Researcher: The binder covers a patch of loops and strand residues on Regulation of enolase protein 1 from Microbacterium, a surface mixing aromatic rings with acidic side chains.

The target sequence is: MIAWKDGTWTHAPETASHRDGTLTVTAKEGSDAWLRTAYGFVHDSAHALLAPLSVGEAMEVTFRAPWDGQFDQAGIFVQIDDERWVKTGVEFADDHLGLGAVVTDRFSDWSVGHVDHWRELPITMRVSRWPDALIVRARAGEEDWRLVRVAPFDGSATASAGPFLAAPTRAGLQVEFLRWERSAADTALH

The starting design, a helical minibinder of 66 residues, is: GELKALAEYLKKNFKSISKEELEKILEKFGTPENMRRLKEDYPSAYYALMYVIDKQLGPEMVRKYN

Modeller: Every structure and effect we discuss comes from a computed prediction of the interface, not from measurement.

Researcher: In the binder, Phe14 rests on target Gln70 and Thr169, Pro43 on target Gly30, and Asn66 on target Phe41 while hydrogen-bonding to the Tyr39 backbone. Does F14Q/P43V/N66V weaken the interaction?

Modeller: Yes, it is predicted to, so the starting design remains the parent, our best so far. Gln14 hydrogen-bonds to target Thr169 and both valines keep their packing, but Val66 loses the backbone bond. Contacts also shift elsewhere, and no single mutation can be blamed.

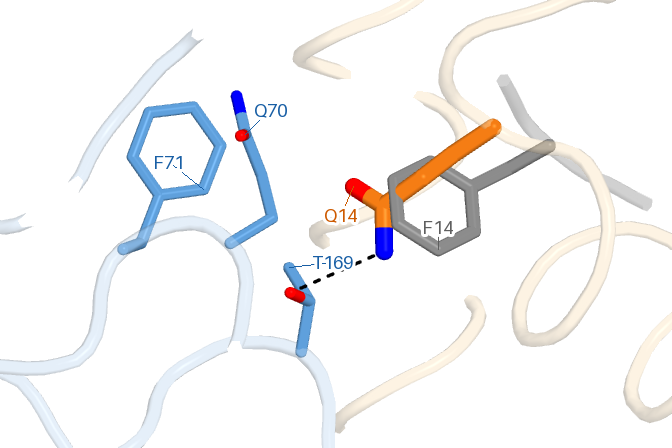
F14Q beside target Gln70, Phe71 and Thr169, with the old side chain gray, the new one orange and target residues blue. These views use one predicted model apiece and draw its polar contacts as dashes; the text counts only contacts that most of the models share.

Researcher: Binder Lys11 forms a salt bridge with target Glu29, Lys15 grazes target Gln70, and Lys39 bonds to the target's Val42 backbone. Suppose K11P/K15E/K39T were present. Would this be a poorer binder?

Modeller: Yes, a far poorer one in the prediction, with no reliable placement on the target. Proline removes the charge facing Glu29 and may also disrupt helix 1, though the other mutations could contribute.

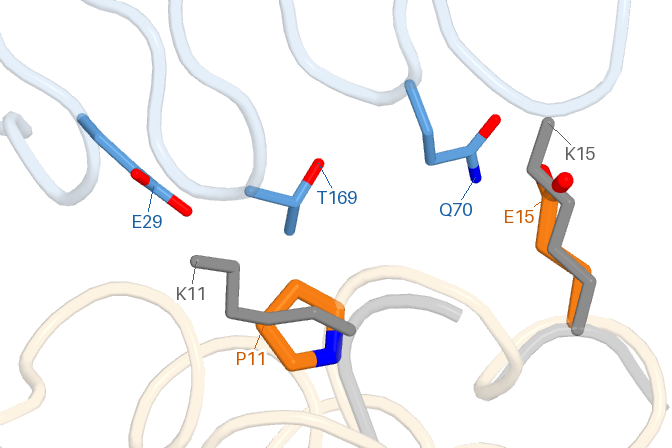
K11P and K15E with target Glu29, Gln70 and Thr169.

Researcher: Binder Pro59, in helix 5, lies against target Tyr39. Where does the P59I mutant land relative to the parent?

Modeller: Above it in predicted binding, so it becomes the parent. Ile59 touches both Ala38 and Tyr39 of the target, while binder Asp54 and Arg63 lose contacts with Tyr39. The larger hydrophobic side chain probably covers this loop better.

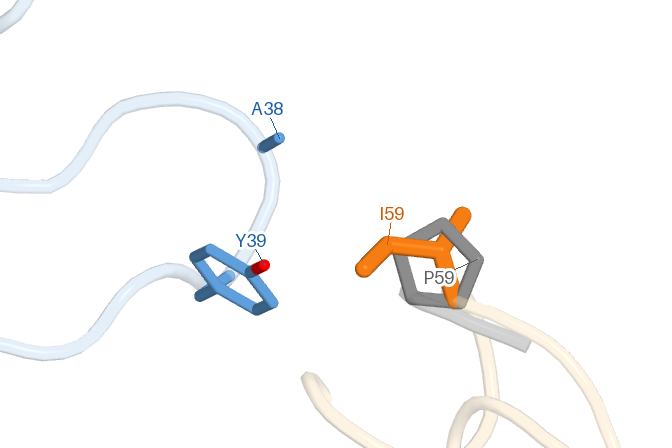
P59I with target Ala38 and Tyr39.

Researcher: Binder Lys39, in helix 3, bonds to the target's Val42 backbone, and Val62 sits on target Tyr39. Does K39M/V62I weaken the interaction?

Modeller: Yes, the modelled interaction weakens. Met39 cannot make that bond and only brushes target His43, while Ile62 still meets Tyr39. Either the lost bond or extra bulk at position 62 could be responsible.

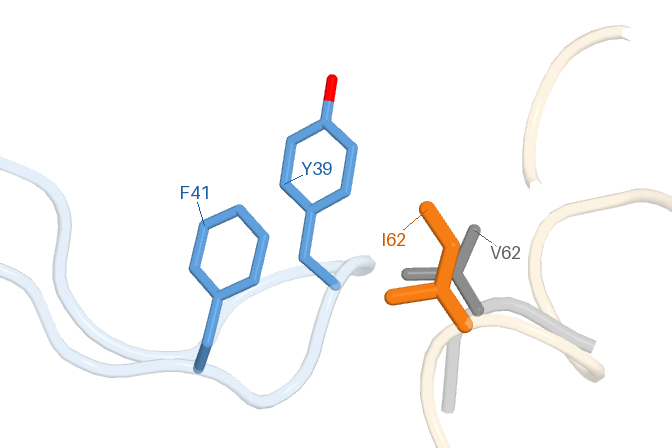
V62I with target Tyr39 and Phe41.

Researcher: Binder Ala5, in helix 1, has no lasting contact with the target. Would A5E make a poorer binder?

Modeller: No, it is predicted to be about as good as before, and the parent stays. Glu5 doesn't engage the target either, which likely explains it.

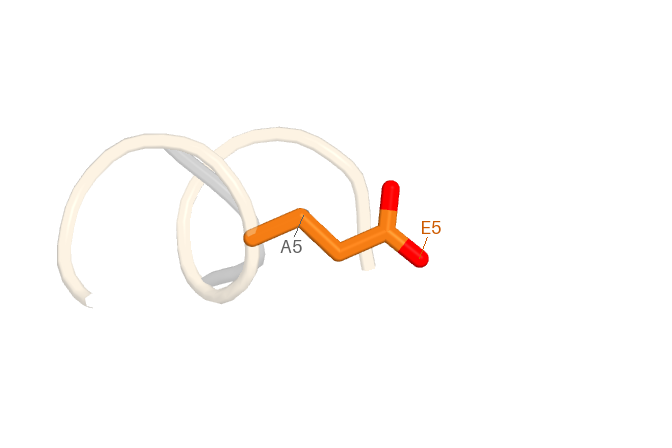
A5E, with no target residue close enough to draw.

Researcher: Binder Arg63, in helix 5, hydrogen-bonds to the backbone of target Ala38. Where does R63I land?

Modeller: Below the parent, as computed. Ile63 only skims target Ala38 and Tyr39, and binder Asn66 comes off target Phe41. A long hydrogen-bond donor seems to help hold this end of the binder down.

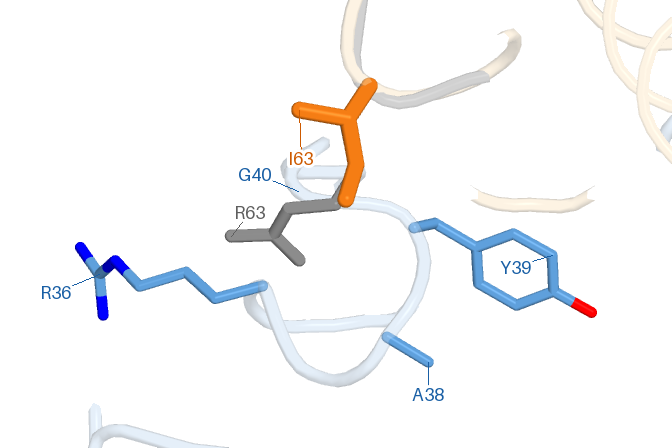
R63I with target Arg36, Ala38, Tyr39 and Gly40.

Researcher: Asn66, at the binder's tail, bonds to the target's Tyr39 backbone and touches its Phe41. Does N66Q weaken the interaction?

Modeller: No, the predicted interaction is essentially unaffected, and Asn66 stays. Gln66 lacks the bond but lies against target Gly40 and Phe41, so packing by the longer amide may compensate.

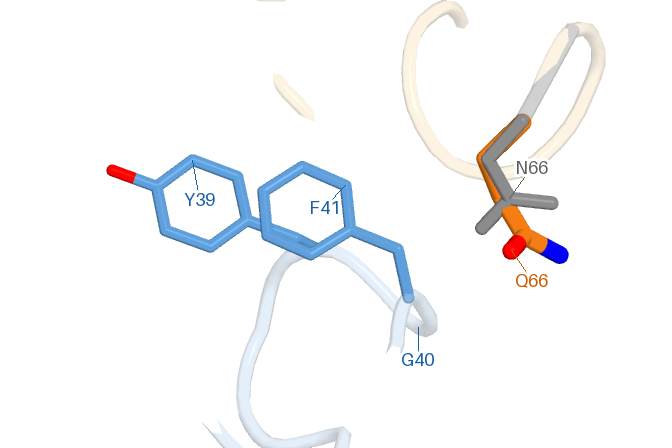
N66Q with target Tyr39, Gly40 and Phe41.

Researcher: In binder helix 4, Tyr47 contacts target Asp32, His43, Pro168 and Thr169, while Tyr51 meets target Gln70 and Phe71 and bonds to Asp94. Suppose K39E/Y47P/Y51F were present, also replacing the lysine bonded to target Val42. Would binding be poorer?

Modeller: No, it is expected to be about as good, and the parent is kept. Glu39 loses contact, Pro47 keeps only target Pro168, and Phe51 retains its packing without the Asp94 bond. Binder Pro43 and Tyr46 lose their packing too. The contacts don't explain why so much loss is tolerated.

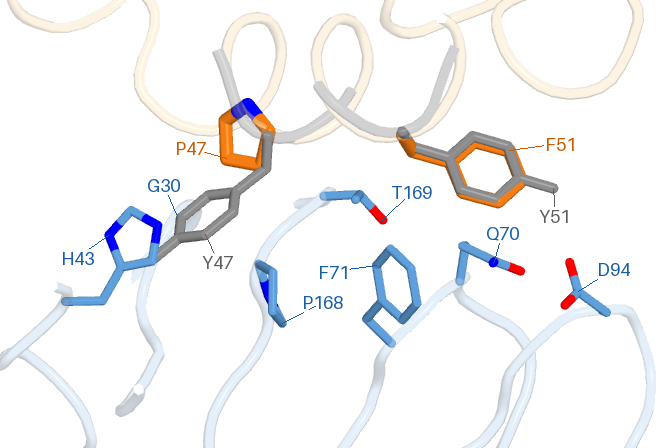
Y47P and Y51F with target residues including His43, Phe71, Asp94 and Pro168.

Researcher: Binder Ala48, also in helix 4, just reaches target Thr169. Where does A48E land relative to the parent?

Modeller: Below it in the prediction. Glu48 presses against Thr169, but binder Phe14 loses that residue and Tyr51 loses target Gln70. A larger, charged side chain here probably displaces its neighbours.

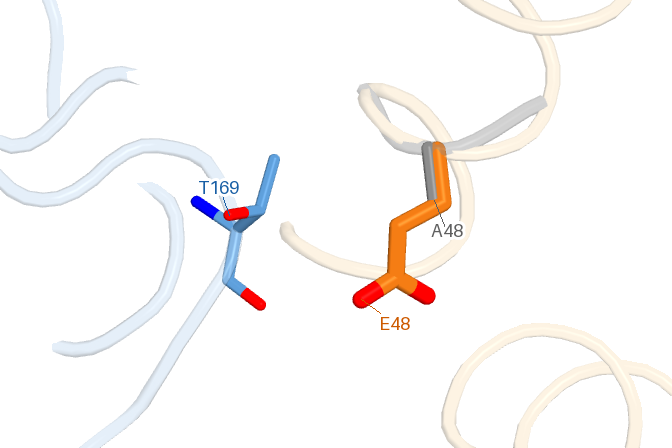
A48E with target Thr169.

Researcher: Binder Ser44 hydrogen-bonds to target Glu29 and touches Thr169. Pro43 covers target Gly30, and Tyr51 meets target Gln70, Phe71 and Asp94. Does P43T/S44D/Y51L weaken the interaction?

Modeller: Yes, the predicted weakening is large, and the complex is too uncertain for reading contacts. Asp44 would put a negative charge beside target Glu29, and Leu51 removes an aromatic ring. Both are plausible causes, but neither is isolated.

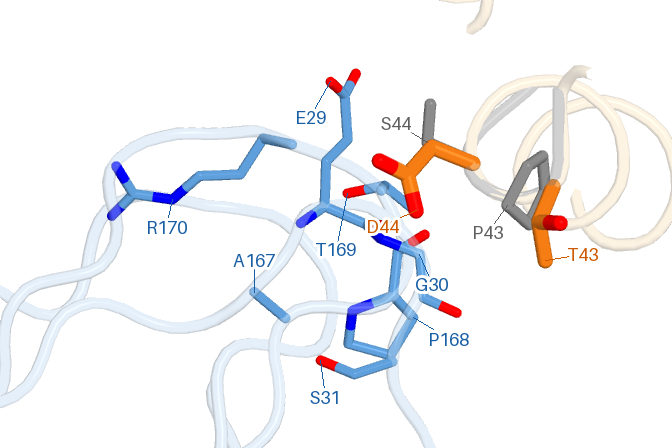
S44D and P43T, laid onto the parent's pose, near target Glu29, Gly30 and Thr169.

Researcher: Binder Tyr46 leans on target His43, and Ala48 grazes target Thr169. Suppose Y46S/A48G were present. Would the binder become poorer?

Modeller: No, a better one by prediction, and both mutations pass into the parent. Ser46 makes no stable contact, Gly48 still only grazes Thr169, and binder Lys39 loses its bond to target Val42. Those changes don't explain the gain, although smaller side chains might let helix 4 settle more comfortably.

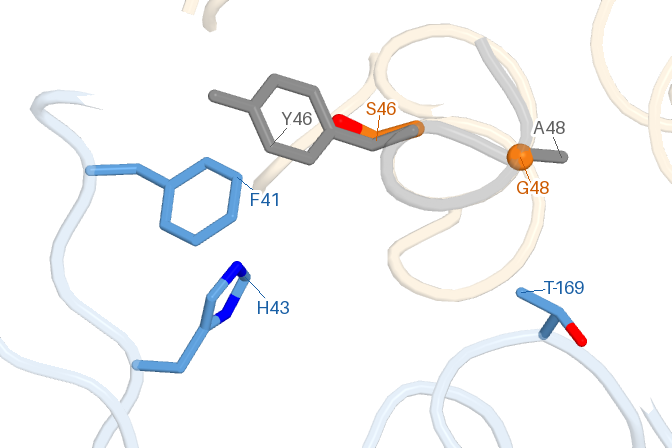
Y46S and A48G with target Phe41, His43 and Thr169.

Researcher: Binder Tyr51 still meets target Gln70, Phe71 and Asp94, Asp54 lightly touches target Tyr39, and Arg63 bonds to target Ala38. Where does Y51H/D54E/R63E land?

Modeller: Far below the parent in predicted binding. His51 keeps only target Phe71, and Glu63 trades the backbone bond for contact with target Gly40. Glu54 gains a bond to target Tyr39, but binder Val62 and Asn66 lose their hold on it. Losing the arginine probably contributes, given R63I.

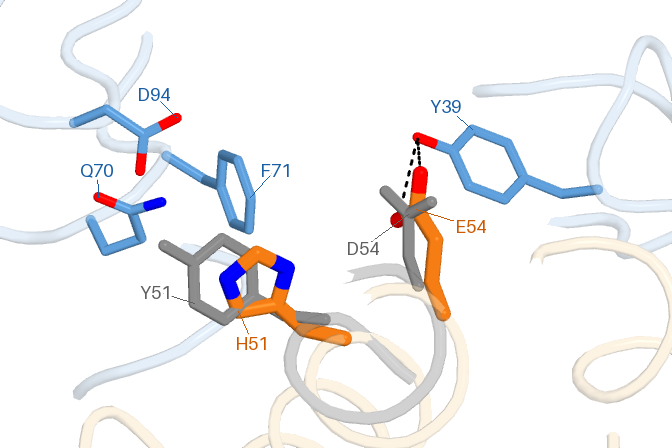
Y51H and D54E with target Tyr39, Gln70, Phe71 and Asp94.

Researcher: In binder helix 1, Lys11 pairs with target Glu29, and Phe14 covers target Gln70 and Thr169. Does K11N/F14T weaken the interaction?

Modeller: Yes, the computed interaction weakens sharply. Neither Asn11 nor Thr14 stays in contact with the target. These shorter side chains apparently give up an anchor, though I can't divide the loss between salt bridge and ring.

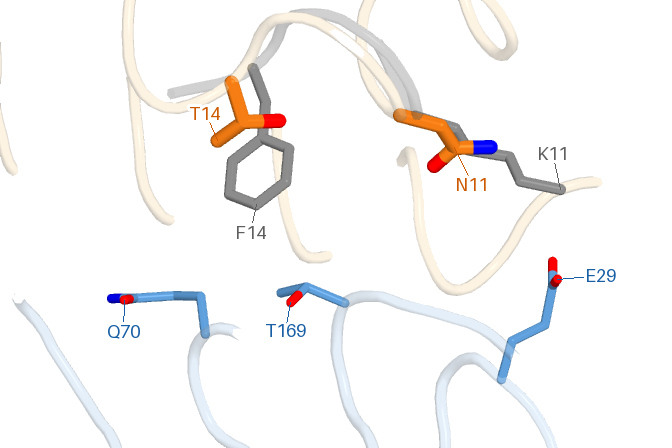
F14T and K11N with target Glu29, Gln70 and Thr169.

Researcher: Binder Lys19, in helix 2, has no regular partner on the target. With K19R, would the binder be poorer?

Modeller: No, about as good in the prediction, so Lys19 stays. Arg19 keeps the charge and also finds no partner, so presumably little changes.

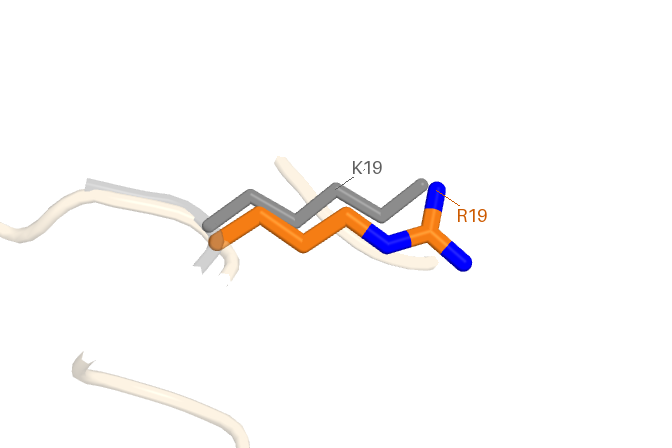
K19R, with no target residue near enough to show.

Researcher: Binder Val52 is in helix 4 but makes no persistent target contact. Where does V52A land?

Modeller: On par with the parent, as modelled, and it isn't carried forward. Ala52 makes none either, suggesting that the interface doesn't need the bulk.

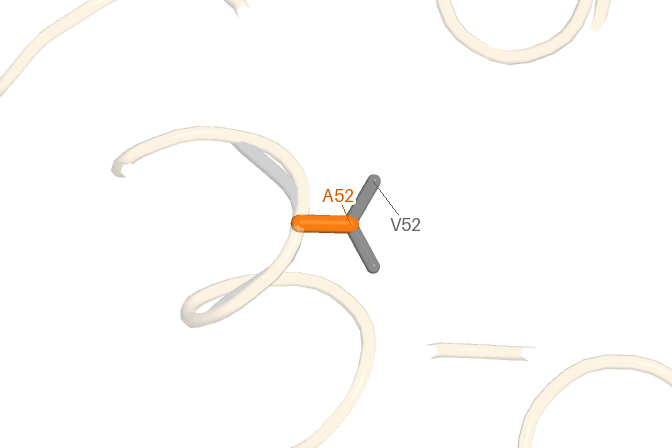
V52A, with no target residue within drawing range.

Researcher: Binder Tyr47 now bonds to target Asp32 and touches His43, Phe71, Pro168 and Thr169. Binder Ala5 and Gln56 have no consistent contacts. Does A5E/Y47R/Q56K weaken the interaction?

Modeller: No, the predicted interaction tightens, and all three join the parent. Arg47 lies against target Phe41, Phe71, Pro168 and Thr169, while Glu5 and Lys56 stay off the target. Arginine's flat, charged end suits aromatic rings, and no salt bridge to Asp32 appears. With A5E neutral alone earlier, Y47R is the likeliest cause, but it isn't separated from Q56K.

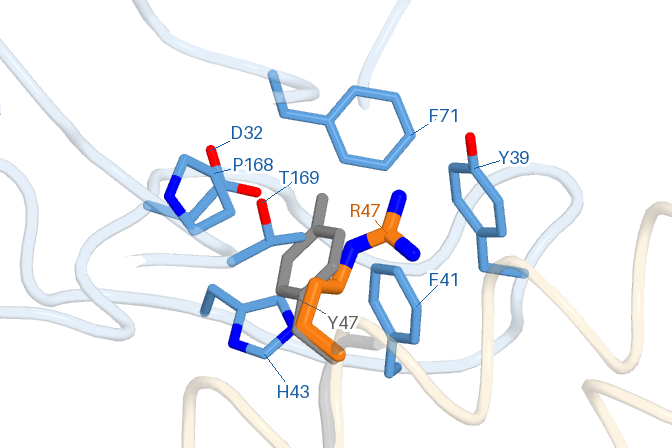
Y47R with target residues including Asp32, Phe41, Phe71 and Pro168.

Researcher: Binder Arg47 occupies that aromatic patch, Lys11 pairs with target Glu29, and Pro43 rests on target Gly30. Suppose K11D/P43A/R47K were present. Would this be a poorer binder?

Modeller: Yes, a much poorer one is predicted, with no dependable bound arrangement. Asp11 would likely repel Glu29, and Ala43 and Lys47 offer less packing surface, but their shares are unknown.

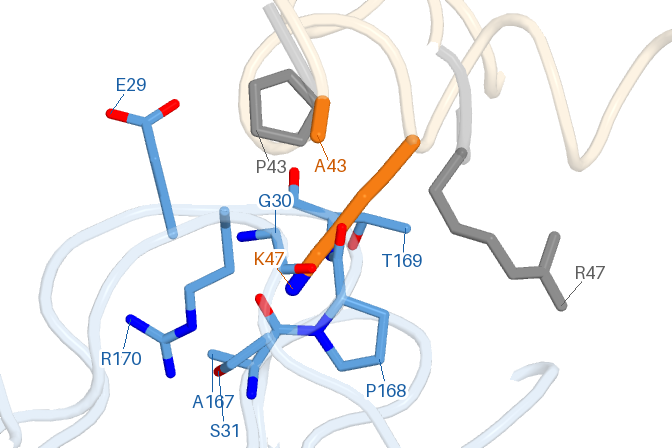
R47K and P43A, laid onto the parent's pose, near target Gly30, Pro168 and Thr169.

Researcher: Which design is best overall?

Modeller: The one carrying A5E/Y46S/Y47R/A48G/Q56K/P59I. Its interface is confidently predicted and is computed to be far better than the starting one.

Its sequence is: GELKELAEYLKKNFKSISKEELEKILEKFGTPENMRRLKEDYPSASRGLMYVIDKKLGIEMVRKYN

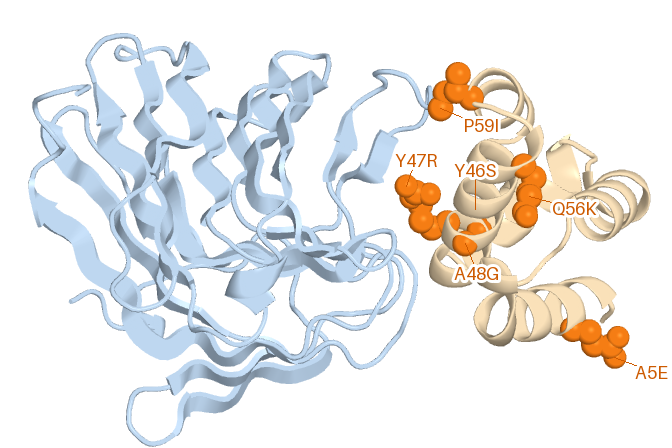
The final complex, with the target pale blue, the binder pale orange and side chains that differ from the start as orange spheres.

Researcher: What does this target want from a binder?

Modeller: The predictions favor Lys11 and Ser44 on the binder as positive and hydrogen-bonding partners for target Glu29, with Phe14 over target Gln70 and Thr169 and Pro43 on target Gly30. In the middle, they favor arginine at binder position 47 against target Phe41 and Phe71, and tyrosine or phenylalanine at 51. These preferences come from combined mutations, as does the one for small residues at both 46 and 48.

Single mutations give firmer support along the target's loop around Tyr39. There the predictions favor hydrophobic isoleucine at binder position 59 and a backbone-bonding arginine at 63, and accept either amide at 66. They disfavor glutamate at 48 and, less certainly, acids facing target Glu29 or any replacement of binder Lys11.